User: An arginine sits on a helix of the target, next to a largely hydrophobic stretch of strand. The protein is acyl-CoA synthetase (AMP-forming)/AMP-acid ligase II from Parvibacter caecicola, possibly just one domain of it.

Target sequence: MTYLEEDAQRHPEKCAVEEESRSCSYGELLQLSRCVGSALAAAGARGRAVMVFMEKGIDALAVMMGALQAGAFYVPVDPHIPAERLTLIAGVLEDPIVVVSEETAGLANEAMGGGFC

Starting minibinder, 88 residues: GGSSELKRFLEVLEEIFDEPLSFDDVLEKVNKAVGSQYEHIFNSPNEKEVVAFIKFSQKLARKIQKDRKKPSREELRELREEFLSELQ

Co-folded model of the target and the binder:
């Protein structure tokens, strides 16, 4: 069941997620997640782990929802964990897709050596 | 700690697999249950717990996805035993 789709139908203009710099309606979140899901599917995410390495917020939620739509397994990782711990987590995951933000791309590259989305 | 929380998590998984759910519902519920554990697991000082949890979660999700059905109770038992052995 997709509770977001139900909320989007009843309250399409209602804010579902709010960040300091922006907000997102339920309908907008659903659309974003579908775009991300399509991109992840095209990248071969089905059956793989999708590491969501970014701050909590609109984009992280959309990536997690998109990963489910692509038939993937999501792993949300707080970008503030020690680099040592990030390296451990990344080393255990088998062939993950790593999704980053502009703010976290550098940290991910240091821990995992690049080659991520 | 972590052992009583992990025991409850495993019980929740068994409840999910006992329900007559569609494939999409099973995968969604499993991801949600696993996701609820990430914050405390990733911050656990016990690295074996972190590794064991990630390995278990990944194997479980891949099995459901590849088989396109929920695992049998026997298959879940095998995965659970492997998970618990990794904690030692």
């Amino acid at each position: 069941m997709t509770y977001l789709e139900e909320d989007a139908q009843r309250h399409p203009e209602k804010c579902a997620v709010e960040e300091e710099s922006r907000s997102c309606s339920y309908g907008e979140l659903l659309q974003l997640s579908r775009c991300v899901g399509s991109a992840l599917a095209a990248a071969g995410a089905r059956g793989r782990a999708v590491m969501v390495f970014m701050e909590k917020g609109i984009d992280a939620l959309a990536v997690m929802m998109g990963a489910l739509q692509a038939g993937a397994f999501y792993v949300p990782v707080d970008p503030h964990i020690p680099a040592e711990r990030l390296t451990l987590i990344a080393g255990v995951l088998e062939d993950p897709i790593v999704v980053v933000s502009e703010e976290t791309a550098g940290l991910a590259n240091e821990a995992m050596g690049g080659g991520f989305c | 700690g972590g052992s009583s929380e992990l025991k409850r998590f495993l019980e929740v998984l068994e409840e999910i697999f006992d329900e007559p759910l569609s494939f999409d519902d099973v995968l969604e519920k499993v991801n949600k249950a696993v996701g609820s554990q990430y914050e405390h697991i990733f911050n656990s000082p016990n690295e074996k717990e972190v590794v064991a949890f990630i390995k278990f979660s990944q194997k479980l999700a891949r099995k459901i996805q590849k088989d396109r059905k929920k695992p049998s109770r026997e298959e879940l038992r095998e995965l659970r035993e492997e998970f618990l052995s990794e904690l030692q």

How does this binder sit?

Reply: Its second and third helices lie against the target, with the second reaching that arginine, R85. Every structure and outcome here comes from prediction, not measurement. Each variant is compared with the parent, the best design so far.

User: Does predicted binding get worse or better with the Q58I variant?

Reply: Far worse, most likely. On the binder's third helix, Q58 touches target L93 and hydrogen-bonds to the backbone of V92 and E94. Isoleucine's side chain cannot make those bonds, which may be why no reliable binding mode emerges.

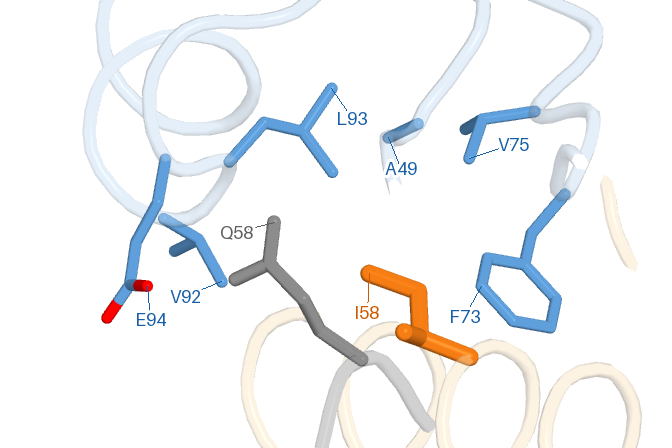
Q58I near target V92, L93 and E94, with the old side chain gray, the new one orange and target residues blue. Throughout, dashed lines are the polar contacts of just the one model drawn; a bond that most other predictions lack is treated as absent in the text.

User: In a word or two, what is the predicted binding consequence of D25M, V51Y and R62D?

Reply: Steep decline. The variant finds no dependable placement. In the parent, D25 has no steady contact, V51 touches target V92, and R62 forms a salt bridge with target E94. Aspartate could repel E94 and tyrosine could crowd V92, but the effects cannot be separated.

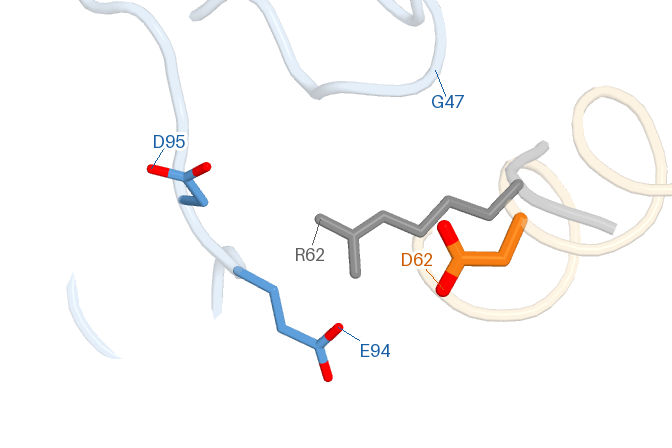
R62D laid onto the parent's pose, near target G47, E94 and D95.

User: Suppose someone swaps in L27E and F42Y. Is that a predicted upgrade?

Reply: No, a large downgrade, with no convincing complex. Both lie on the second helix, where L27 has no steady contact but F42 nestles against target V75, P76, V77 and I89. A hydroxyl may suit that greasy patch poorly, though L27E could also be responsible.

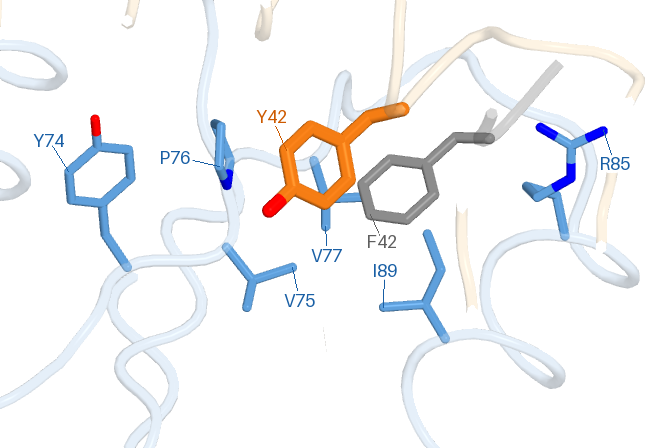
F42Y among target V75, P76, V77, R85 and I89.

User: Good or bad for modelled binding: N31R, P45A and R62F?

Reply: Very bad, and the docking is again uncertain. Binder N31 rests against target L68 and Y74, where arginine may be too long, while the loop residue P45 only grazes target R85. Phenylalanine cannot keep R62's salt bridge. Any of these mutations could contribute.

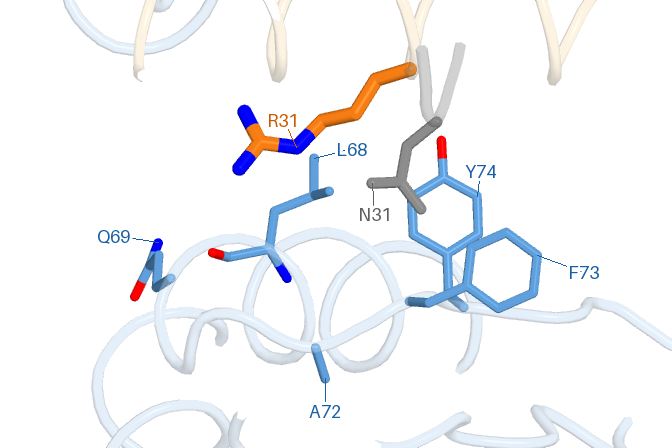
N31R laid onto the parent's pose, near target L68, F73 and Y74.

User: Is the variant with E39M, E47D and Q65L a weaker or stronger partner?

Reply: Much stronger, the prediction suggests, and it becomes the parent. Binder D47 keeps the glutamate's contact with target L88 and adds a salt bridge to R85. Where Q65 reaches only target G71, L65 also covers A72 and F73, a good match for a nonpolar side chain. M39, like E39, just brushes target K56. The salt bridge and leucine are plausible causes, but neither is isolated.

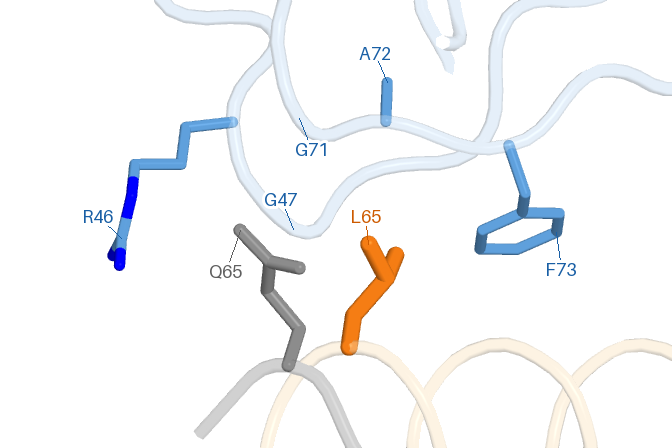
Q65L beside target G71, A72 and F73.

User: Evaluate the effect of L27M, N31E and Y38L on affinity.

Reply: Predicted affinity decreases sharply, and the binder shifts. M27 keeps the contact L27 now makes with target L68. E31, however, loses N31's hold on target L68 and Y74, including a hydrogen bond to the Y74 backbone. L38 leaves target V75 and P76 for Y74, and binder F42 loses target R85 and I89. The second helix seems to be unseated.

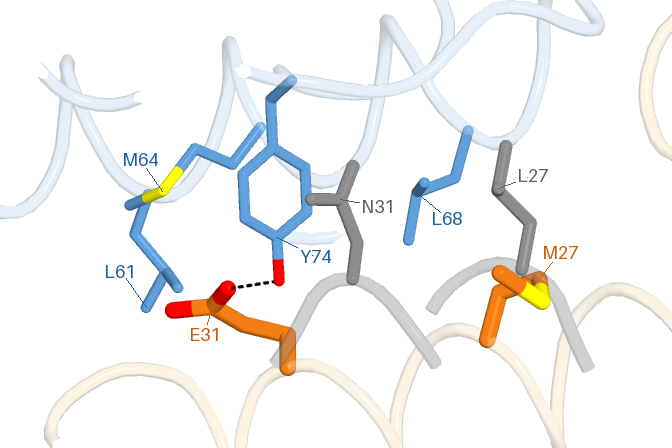
N31E and L27M near target L68 and Y74, with the old binder laid onto the new pose.

User: Does binding get worse or better with Q37M?

Reply: Far worse, according to the prediction. Neither side chain at this second-helix position steadily touches the target. Binder E28 loses contact with target L68, but that hardly explains so large a drop.

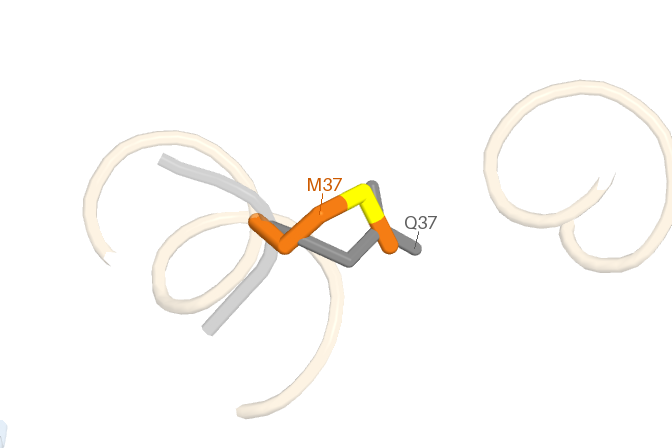
Q37M, with no target residue close enough to draw.

User: What is the expected consequence of E15R?

Reply: Decline. This first-helix position has no steady target contact before or after. The charge reversal might matter indirectly, but the contacts offer no explanation.

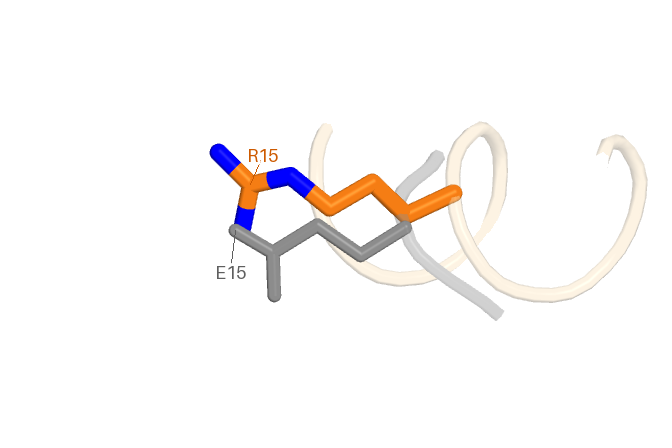
E15R, with no target residue near enough to show.

User: Would swapping in R62K be an upgrade for binding?

Reply: No, more of a wash in the prediction, so R62 stays. Lysine keeps the salt bridge to target E94 and the contact with F73, while losing the hydrogen bond to the target's G47 backbone. Positive charge seems to matter more than that bond.

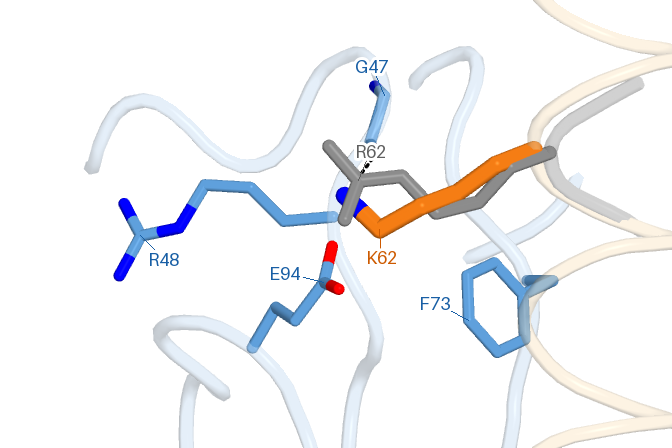
R62K near target G47, F73 and E94.

User: Good or bad for predicted binding: I41Q?

Reply: Very bad. On the second helix, I41 only skims target R85, whereas Q41 gains a backbone hydrogen bond to it. Binder E28 loses target L68, and binder R62 loses target F73. Isoleucine may help support the binder's shape, but the contacts leave the cause unclear.

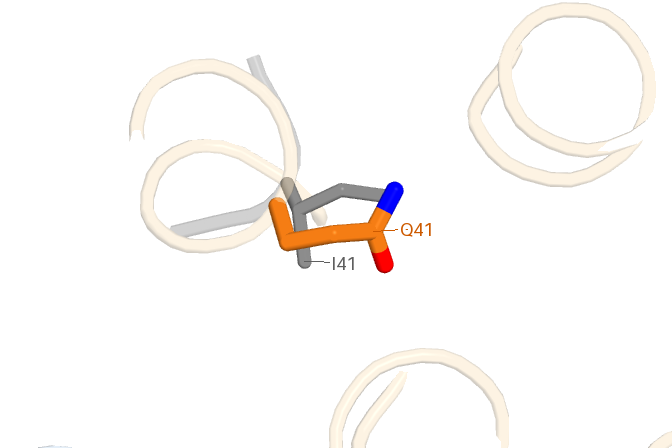
I41Q, with no target residue within drawing range.

User: Is the variant with Y38V and F42Y a weaker or stronger partner?

Reply: Much weaker, it appears from the model. The small V38 keeps target P76 but no longer reaches V75. Y42 retains phenylalanine's contacts and adds a hydrogen bond to the target's P76 backbone, while binder N31 loses target L68. Both F42Y variants fare badly, though each carries another mutation.

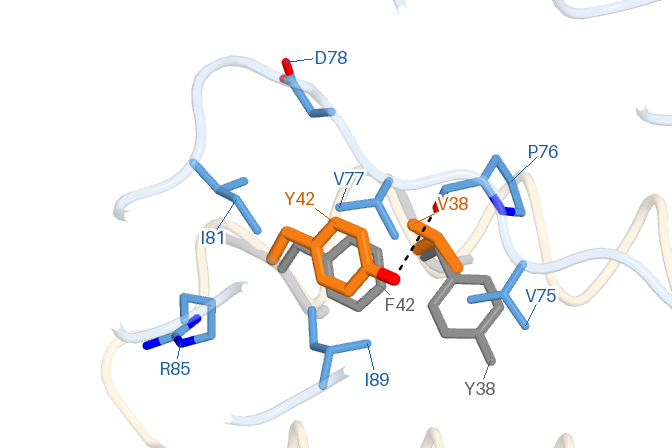
F42Y and Y38V near target V75, P76, V77 and I89.

User: Evaluate the effect of K32M and S44A on affinity.

Reply: Computed affinity decreases. On the second helix, residue 32 stays at the fringe of target Y74, and A44 keeps serine's backbone hydrogen bond to target R85. These unchanged contacts do not account for the decline.

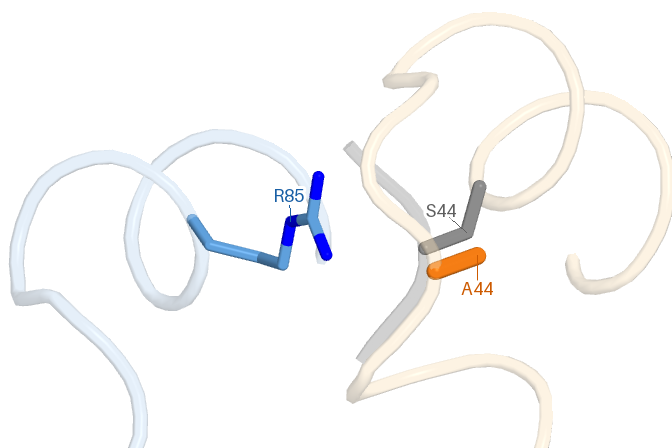
S44A beside target R85.

User: Does predicted binding get worse or better with A61M?

Reply: Better, most likely, and this becomes the parent. Both side chains meet target F73 from the third helix, but the longer, flexible methionine probably covers more of the ring. Binder F42 also regains a contact with target V75 that the starting design has.

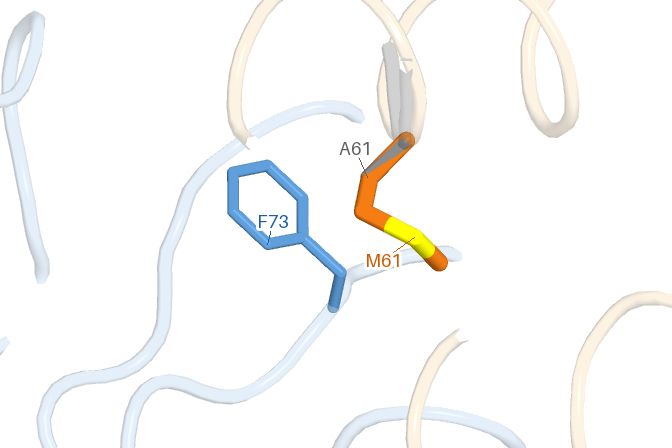
A61M against target F73.

User: What is the modelled binding consequence of V51I?

Reply: None. Both residues lie against target L88 and V92 from the third helix. That nonpolar surface apparently accepts an extra carbon without rewarding it, so V51 stays.

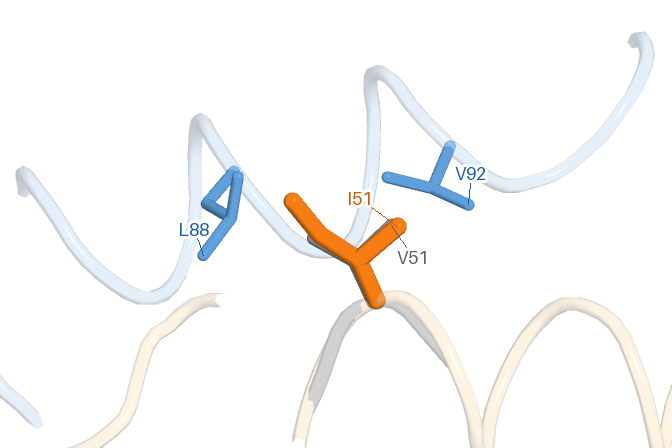
V51I beside target L88 and V92.

User: Suppose someone swaps in Q58W. Is that a predicted upgrade?

Reply: No, a large downgrade. Tryptophan keeps contact with target F73, L93 and E94 and adds R48 and A49, but forfeits the hydrogen bonds to the V92 and E94 backbone. Together with Q58I, this suggests that the position needs glutamine's polar amide more than hydrophobic contact.

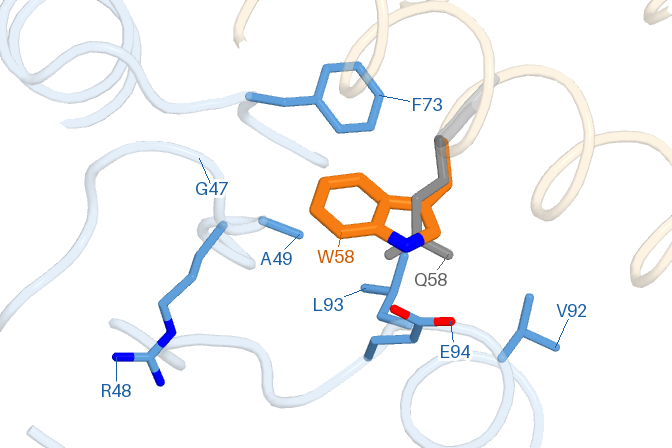
Q58W among target R48, A49, F73, V92, L93 and E94.

User: Good or bad for expected binding: N31Y and G35M?

Reply: Very bad. Y31 touches target L68 and F73 but gives up Y74 and its backbone hydrogen bond. One turn along, M35 presses on target Y74 and P76, where glycine only skirts P76. Binder L27, F42 and L65 lose contact with target L68, V75 and G71, respectively, so the added bulk may be prying the surfaces apart.

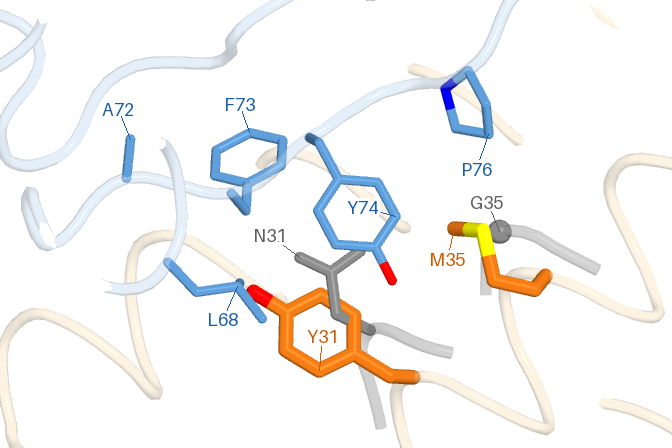
N31Y and G35M near target L68, F73, Y74 and P76.

User: Is the variant with Y38M and P45G a weaker or stronger partner?

Reply: Stronger, the model indicates, making it the new parent. M38 keeps tyrosine's contact with target V75. In the loop, G45 takes over the backbone hydrogen bond to target R85 from binder S44, and binder M39 now reaches target V77 and D78. A more flexible loop and slimmer side chain may let the helix settle, but neither mutation can be credited alone.

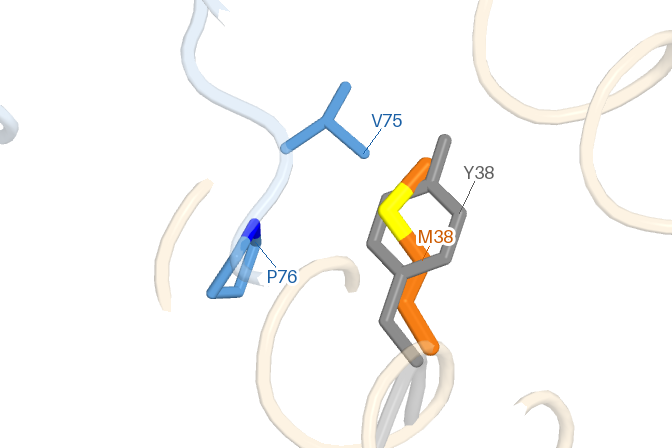
Y38M beside target V75 and P76.

User: Evaluate the effect of L60V on affinity.

Reply: No discernible effect on predicted affinity, so L60 stays. Neither residue at this third-helix position makes steady contact with the target.

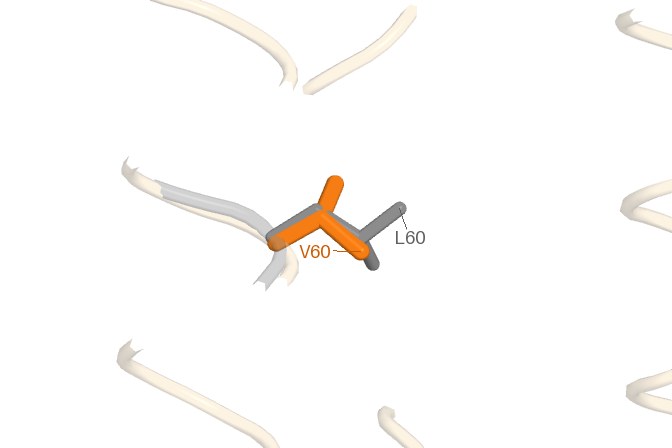
L60V, with no target residue close enough to appear.

User: Which design comes out best?

Reply: The one carrying Y38M, E39M, P45G, E47D, A61M and Q65L. It is predicted to bind far better than the starting design, and its modelled interface is confident.

Final sequence: GGSSELKRFLEVLEEIFDEPLSFDDVLEKVNKAVGSQMMHIFNSGNDKEVVAFIKFSQKLMRKILKDRKKPSREELRELREEFLSELQ

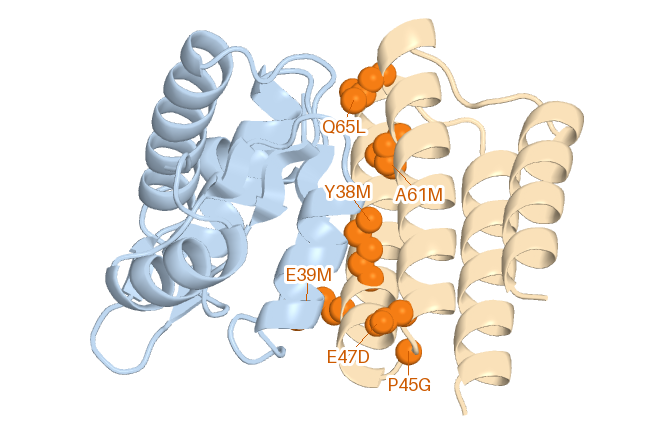
The final complex, with the target pale blue, the binder pale orange and side chains that differ from the start as orange spheres.

User: What does this target want from a binder?

Reply: The predictions favor nonpolar coverage held in place by well-positioned polar groups. Binder M38, M39 and F42 cover the target's V75 to V77 stretch. Branched hydrophobic residues at binder positions 50, 51 and 54 meet the target helix bearing L88, I89 and V92, while binder M61 and L65 cover target F73.

For polar anchors, the favored design uses N31 against the target's Y74 backbone, Q58 against its E94 backbone, and a positive charge at 62, arginine or lysine, opposite E94. Binder D47 and the G45 backbone engage target R85.

The predictions argue against hydrophobic replacements for binder Q58. Less certainly, because these mutations come in groups, they disfavor replacing N31, removing the positive charge at 62, or introducing bulk at 35, leucine or valine at 38, or tyrosine at 42. Binder E15, Q37 and I41 are also best kept, since changing them lowers predicted binding even though they make little or no contact.